Client: The target is the ribonuclease VapC from an unclassified member of the Halobacteriales, possibly just one domain of it: MKLLLDTNTLIASISEQNAAAERLLDADHDFCVALLSLMELRTVLTKKKQLEQSRVEQIIDGIAARTDVYALEREDALRAYRRQTDTLLYPIDCLLFSLADGIDAELVTFDTELQDAGAVAPGAVS

The starting design is an antibody Fv: VH: QVQLVQSGAEVKKPGASVKLSCKASGFFDFIPDISWVRQAPGQGLEWMGEIKQFDPTTNYAQKFQGRVTITADTSTSTAYMELSSLRSEDTAVYYCARIVNDLLSDDDDEIVYFLGSWGQGTLVTVSS VL: DIQMTQSPSSLSASVGDKVTITCHASQGISNYLAWYQQKPGKAPKPLIYAASKLQSGVPSRFSGGGSGADYTLTISSLQPEDFATYYCQQNYNTPWTFGQGTKVEIK

A model of the two together, with the target as the first chain:
């Protein structure tokens, strides 16, 4: 399957702290990541978890080498705006849904609000 | 899920050296932060040392200082442990284990490490 | 080096029993403590990290507690697969020392 991974799914699998995320990444799928999610991951790892910057850069580079990385386009932002008017989702989440639609991928997340809006849990991917 | 596969069992004479390998595979195999832990027959676990590539960056238990060298090759996702001047009391199963951080906790002020995935172990027998 | 002392060294218990293992550090370790389970002929596997946080895939009958220098591992209702040797490890300062182990056996 073509899967757009969110930041929290990546975090859960890096740390060996979530079996569903770990099993997902062991399976034969086409993994995609938004460039925005890599920037968020960098911020979480450096600012919140205080990992050393060069180690975080290695993690980001390794993920980028093993996934298809997508930058958001103007069209993605416009679709996200329309989606946001219909929901209470944060702007970033609407951008991720819009990107997933644009690249024909399933958005994978642990966030139950996003799952209610159409994303899939890591454990629910077949 | 990172999987760790270790090199095969070895038989050595006292005074020799042994070099063990630990190969990581999986989505995050490019992050080879590794501890080496040994277990003599019928005994407990004994931490030997570690390598963390971007945090300076090998630490050895004082007991093994001068005899142990832990290295890593990121291009092959392989860590190595070399133990020199072997003695009979070095007979043990040697494990590698991936060092992981607690990244899910909301405790932002503390870096918490633990040993996640472990290799299958390599028996080293030192006998004359 | 921080010395880790487990108690008891071994215990015998029946399926369904509540089991408590203690781990004493020679100084305060600020919850930088992990618990591992090891079965004969197998590598250890993590159960608990940060003193009380349950590792992925570990049954909820396992719990960790304590603070400062004194920590516990509790199995609320012992199952047949829980007969193993358990190790604590501090990760406060290198070297990352282990306790001597606690063997849990069938009574």
């Amino acid at each position: 399957m073509k899967l757009l991974l969110d930041t929290n799914t990546l975090i859960a699998s890096i740390s060996e702290q979530n079996a569903a995320a770990e099993r997902l990444l062991d399976a034969d799928h086409d993994f995609c990541v938004a460039l925005l999610s890599l920037m968020e991951l960098r911020t979480v790892l450096t600012k919140k978890k205080q990992l050393e910057q060069s180690r975080v850069e290695q993690i980001i580079d390794g993920i980028a080498a093993r996934t298809d990385v997508y930058a958001l386009e103007r069209e993605d932002a416009l679709r996200a705006y329309r989606r946001q008017t219909d929901t209470l989702l944060y702007p970033i989440d609407c951008l991720l849904f819009s990107l997933a639609d644009g690249i024909d991928a399933e958005l994978v997340t642990f966030d139950t609000e996003l799952q209610d809006a159409g994303a899939v849990a890591p454990g629910a991917v077949s | 899920q990172v999987q760790l596969v270790q090199s095969g069992a070895e038989v050595k004479k006292p005074g020799a050296s042994v070099k063990l390998s630990c190969k990581a595979s999986g989505f995050f195999d490019f992050i080879p932060d590794i501890s080496w832990v040994r277990q003599a027959p019928g005994q407990g676990l004994e931490w030997m040392g570690e390598i963390k590539q971007f945090d300076p960056t090998t630490n050895y238990a004082q007991k093994f200082q001068g005899r142990v060298t832990i290295t890593a090759d990121t291009s092959t996702s392989t860590a190595y442990m070399e133990l020199s001047s072997l003695r009979s009391e070095d007979t043990a199963v040697y494990y590698c284990a991936r060092i992981v951080n607690d990244l899910l906790s909301d405790d932002d002020d503390e870096i918490v490490y633990f040993l996640g995935s472990w290799g299958q172990g390599t028996l080293v027998t030192v006998s004359s | 080096d921080i010395q880790m002392t487990q108690s008891p060294s071994s215990l015998s218990a029946s399926v369904g029993d509540k089991v408590t293992i203690t781990c004493h550090a020679s100084q305060g370790i600020s919850n930088y403590l992990a618990w591992y389970q090891q079965k004969p002929g197998k590598a250890p596997k993590p159960l608990i990290y940060a003193a009380s946080k349950l590792q992925s895939g570990v049954p909820s009958r396992f719990s960790g507690g304590g603070s400062g220098a004194d920590y516990t591992l509790t199995i609320s209702s012992l199952q047949p697969e829980d007969f193993a040797t358990y190790y604590c490890q501090q990760n406060y300062n290198t070297p990352w020392t282990f306790g001597q182990g606690t063997k849990v056996e069938i009574k």

Where does it sit?

Consultant: On a largely helical face of the target, spanning Leu10 to Asp26 and Leu45 to Thr67. Numbering is sequential along each chain. Antibody residues carry VH or VL, and unlabelled residues are the target's. All structures and binding verdicts here are computed from modeled interfaces, with nothing measured.

Client: What does VH Leu103→His do in CDR-H3?

Consultant: It is predicted to be severely damaging. The leucine rests against Ile14, Ser15, Leu45 and Lys49, and its backbone hydrogen-bonds to Gln17 and Lys49. With histidine, no reliable pose emerges. A polar ring probably suits this partly greasy patch poorly.

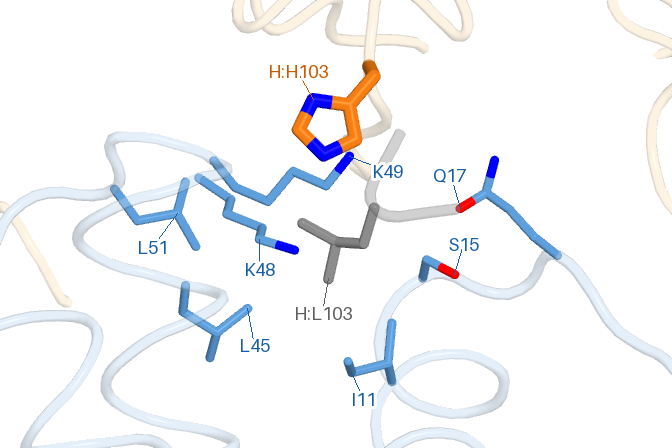
VH Leu103→His overlaid on the earlier pose near Ser15, Leu45 and Lys49, with the old side chain gray, the new one orange and target residues blue. These views use one predicted model apiece and draw its polar contacts as dashes; only those that persist from model to model count as bonds in the text.

Client: And next door, VH Leu104→Lys?

Consultant: Computed binding goes down. Leucine touches Ala12 and Gln17, whereas lysine makes no lasting contact. The pose shifts, and VH Asp33 loses its salt bridge to Arg55. A charged tip may be unwelcome here.

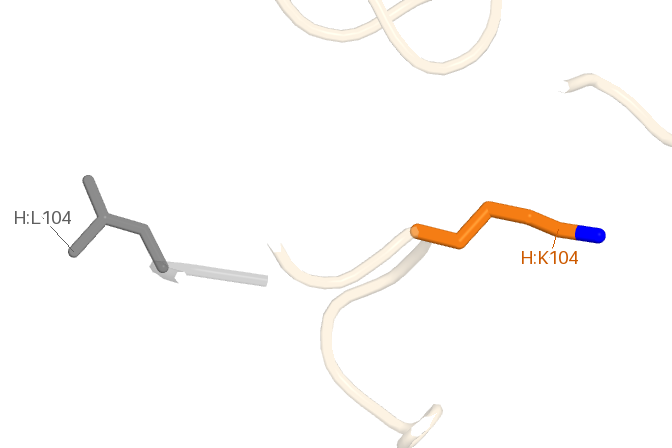
VH Leu104→Lys with the old binder overlaid on the new pose, and no target residue near enough to draw.

Client: What about VH Gly116→Glu, late in CDR-H3?

Consultant: The design is predicted to bind far more weakly. Glycine only grazes Glu16, and the variant has no dependable pose. Crowding, repulsion from Glu16 or lost backbone freedom could each be responsible.

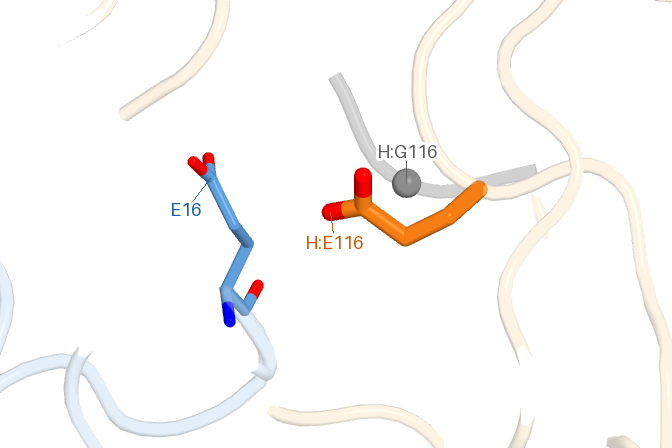
VH Gly116→Glu beside the target's Glu16.

Client: How does VH Asp33→Gly fare in CDR-H1?

Consultant: It is far inferior by the score. Aspartate forms a salt bridge with Arg55, which glycine cannot do, and the model no longer places the antibody with confidence. That charge pair looks like an anchor.

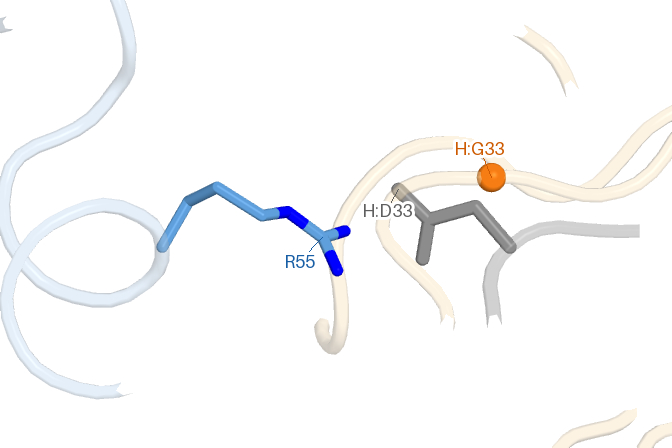
VH Asp33→Gly beside the target's Arg55.

Client: Suppose CDR-H3 takes VH Val100→Ser/Asp102→Trp/Asp108→Glu.

Consultant: Computed binding falls sharply. Originally, the valine lies against Ser15 and Glu16, VH Asp102 hydrogen-bonds to Gln17, and VH Asp108 pairs with Lys49. The variant yields no trustworthy pose, and the blame cannot be assigned to one substitution.

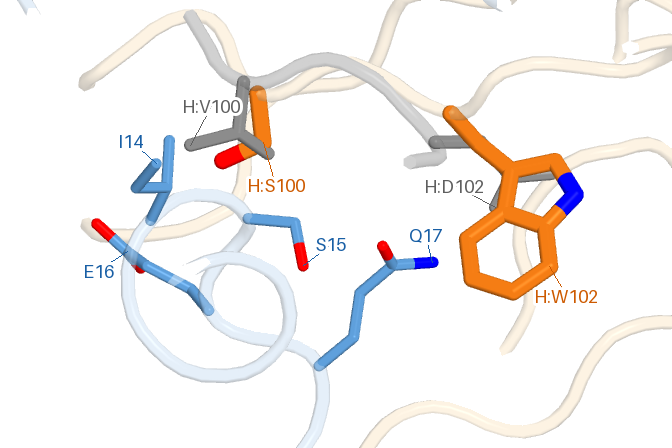
VH Val100→Ser/Asp102→Trp overlaid on the earlier pose near Ser15, Glu16 and Gln17.

Client: And VH Phe114→Thr in the same loop?

Consultant: It is predicted to be tolerated, with little change. The ring merely brushes Ser15 and Gln17, and threonine has no consistent contact, so the ring apparently contributes little. The starting design remains the current lead.

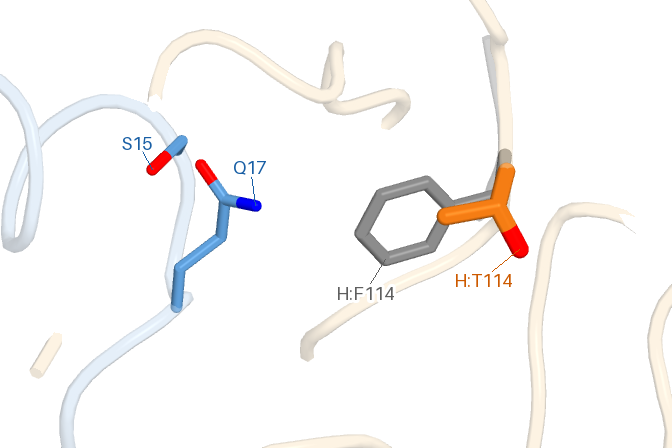
VH Phe114→Thr near Ser15 and Gln17.

Client: What happens with VH Phe28→Tyr in CDR-H1?

Consultant: This is predicted to be advantageous, and it becomes the current lead. Tyrosine keeps the packing against Ser13, Ile14, Leu25 and Ile63, reaches Arg66 and adds a hydrogen bond to Ser13. Its hydroxyl plausibly satisfies a polar edge while the ring covers the hydrophobic patch. The gain comes despite VH Asp29 losing its salt bridge to Arg66.

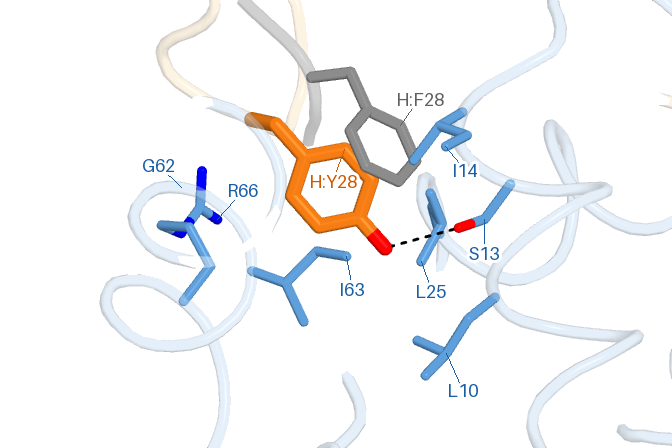
VH Phe28→Tyr among Ser13, Ile14, Leu25, Ile63 and Arg66.

Client: On that background, what of VH Gly26→Leu/Phe27→Trp/Asp102→Asn?

Consultant: Computed binding stays about level, so these are not kept. Like phenylalanine, tryptophan contacts Leu25 and Arg66, and it adds a hydrogen bond to the Ser13 backbone. However, VH Tyr28 loses Ser13, the asparagine gives up the hydrogen bond to Gln17, and the leucine finds no stable partner. Gains and losses may cancel.

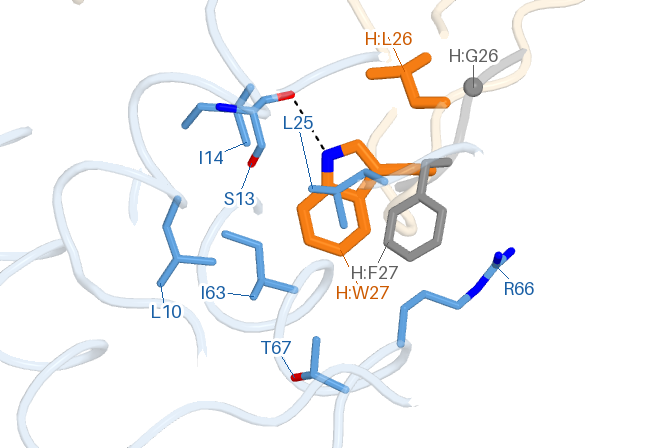
VH Gly26→Leu/Phe27→Trp near Ser13, Leu25, Ile63 and Arg66.

Client: How about VH Gln53→Ser/Phe54→His/Asn101→Met, across CDR-H2 and CDR-H3?

Consultant: The design is superior by the score and takes over as the current lead. Glutamine hardly reaches Arg55, while serine hydrogen-bonds to Gln58. Histidine preserves the ring's packing on Ser54, Arg55 and Gln58 and adds a hydrogen bond to Ser54. Methionine settles against Leu51, which asparagine only skims. Each seems to match its surroundings, polar or greasy, but the credit belongs to the set.

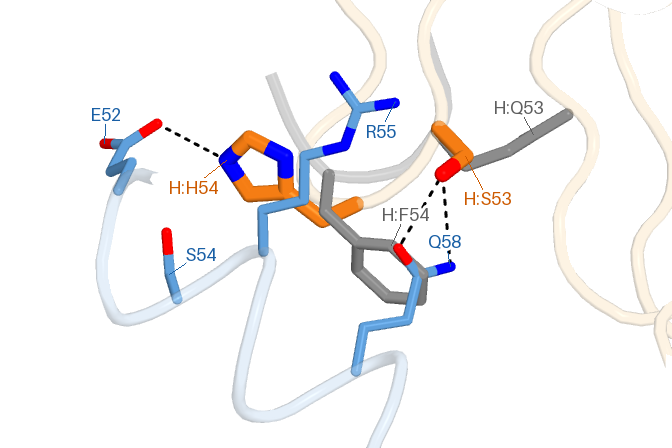
VH Gln53→Ser/Phe54→His near Ser54, Arg55 and Gln58, with the old binder overlaid on the new pose.

Client: What does VH Leu104→Ile do?

Consultant: It is predicted to be neutral, and leucine stays. Isoleucine holds on to Gln17 but drops Ala12, and VH Ser53 loses its bond to Gln58. Alongside the lysine result, this suggests that hydrophobic character matters more here than exact shape.

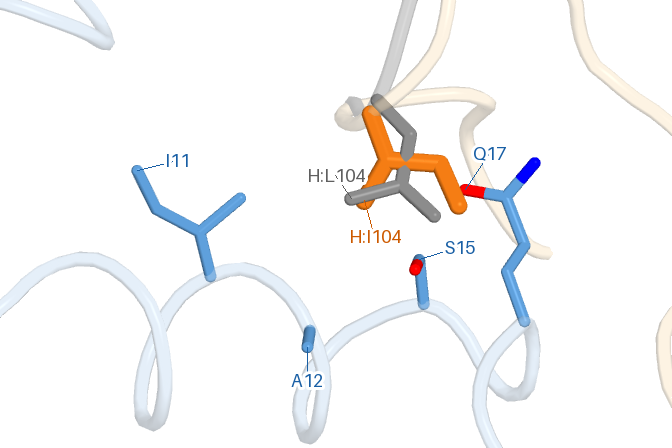
VH Leu104→Ile near Ala12 and Gln17.

Client: And VH Tyr113→Phe in CDR-H3?

Consultant: The two are about equal by the score, so the current lead stands. Tyrosine just grazes Leu51, and phenylalanine just grazes Arg55. The hydroxyl seems to do little at this fringe of the interface.

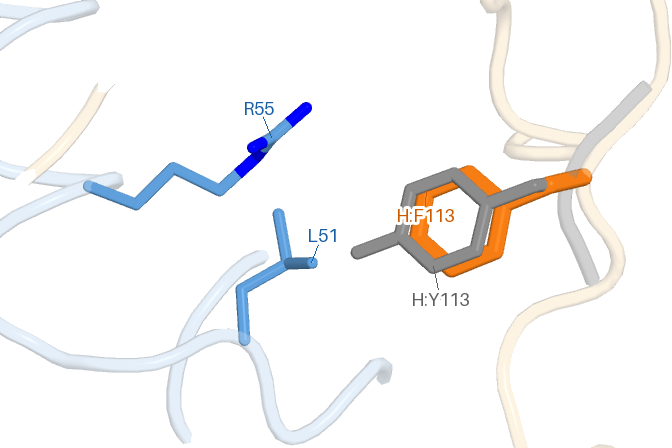
VH Tyr113→Phe near Leu51 and Arg55.

Client: What about VH Asp109→Gly, also in CDR-H3?

Consultant: Computed binding goes up, making this the current lead. Neither residue has a persistent target contact, so direct contacts do not explain it. Elsewhere, VH His54 gains a hydrogen bond to Arg55, VH Tyr28 loses one to the Leu10 backbone, and VH Asp55 comes near the like-charged Glu52. Added loop flexibility or reduced charge might help.

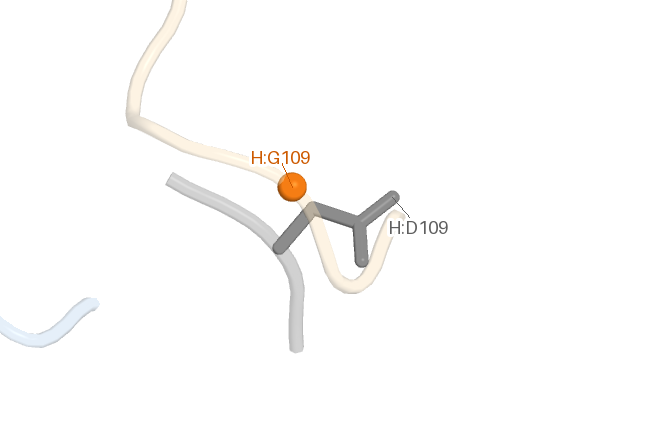
VH Asp109→Gly, with no target residue near enough to draw.

Client: How does VH Asp55→Gln/Leu104→Pro/Ser117→Asn compare?

Consultant: It is predicted to be strongly damaging. Glutamine replaces the like-charge encounter at Glu52 with a hydrogen bond. But proline, which has no backbone NH, loses leucine's packing and its backbone bond to Gln17, bonding to Lys49 instead. Asparagine forfeits serine's hydrogen bonds to Glu16. Those CDR-H3 losses may dominate, though no substitution is isolated.

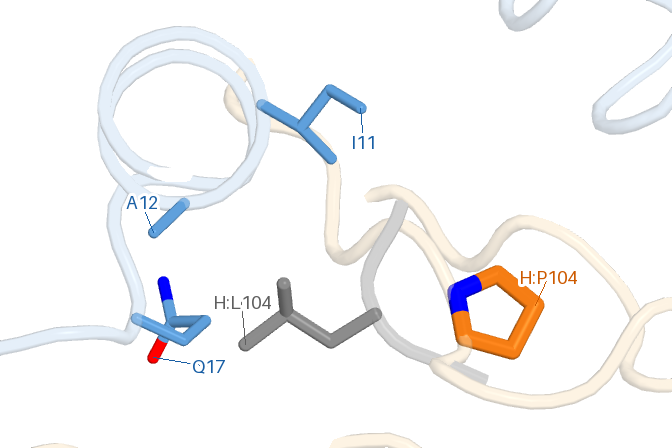
VH Leu104→Pro near Ile11, Ala12 and Gln17.

Client: And VH Gly26→Glu/Phe27→Leu together with VL Ser56→Tyr in CDR-L2?

Consultant: That design is predicted to bind much more weakly. Leucine retains only Leu25, losing phenylalanine's contacts with Phe31, Arg66 and Thr67, and glutamate engages nothing consistently. Tyrosine trades serine's bond to the Ala19 backbone for one to Glu22 and packs more widely. Losing the aromatic ring is a plausible cause, but the three effects cannot be separated.

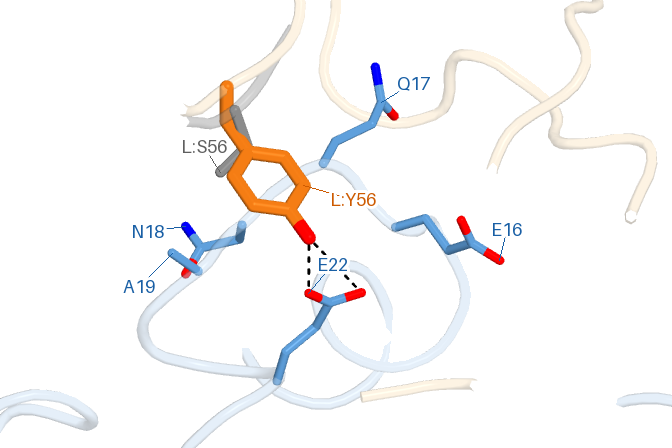
VL Ser56→Tyr near Glu16, Gln17, Ala19 and Glu22.

Client: Which design is best overall?

Consultant: The one carrying VH Phe28→Tyr/Gln53→Ser/Phe54→His/Asn101→Met/Asp109→Gly. It has a confidently modeled interface and is predicted to bind far more tightly than the start.

Its sequence is: VH: QVQLVQSGAEVKKPGASVKLSCKASGFYDFIPDISWVRQAPGQGLEWMGEIKSHDPTTNYAQKFQGRVTITADTSTSTAYMELSSLRSEDTAVYYCARIVMDLLSDDDGEIVYFLGSWGQGTLVTVSS VL: DIQMTQSPSSLSASVGDKVTITCHASQGISNYLAWYQQKPGKAPKPLIYAASKLQSGVPSRFSGGGSGADYTLTISSLQPEDFATYYCQQNYNTPWTFGQGTKVEIK

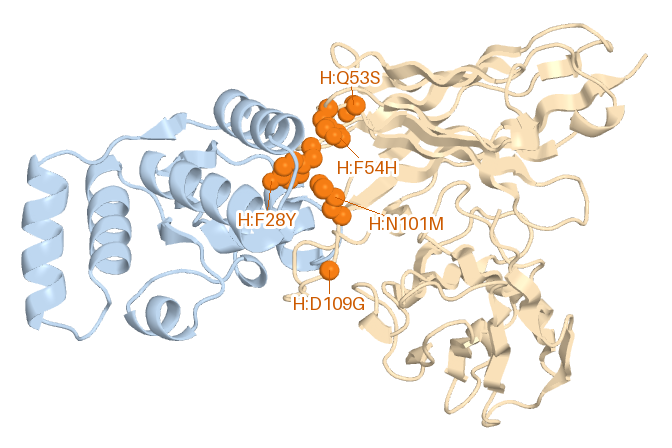
The final complex, with the target pale blue, the binder pale orange and side chains that differ from the start as orange spheres.

Client: So what does this target want from a binder?

Consultant: The predictions favor aromatic rings at VH positions 27, 28 and 30 over the patch formed by Ile14, Leu25, Ile59 and Ile63, with VH Tyr28 also bonding to Ser13. They favor leucine at VH 103, an aliphatic side chain at VH 104, and an acid at VH 33 facing Arg55. As a set, polar VH Ser53 and VH His54 suit the stretch from Glu52 to Gln58, with VH Met101 against Leu51. Around Glu16 and Gln17, the best design keeps hydrogen bonds from VH Arg98, VH Ser117, VL Tyr49 and VL Gln55.

Glycine is favored at VH 109 and worth keeping at VH 116, while VH 113 and 114 look permissive. The substitutions to avoid are histidine at VH 103, lysine at VH 104, glutamate at VH 116 and glycine at VH 33. Proline at VH 104, asparagine at VH 117 and leucine at VH 27 are also suspect, though each appears only in combination.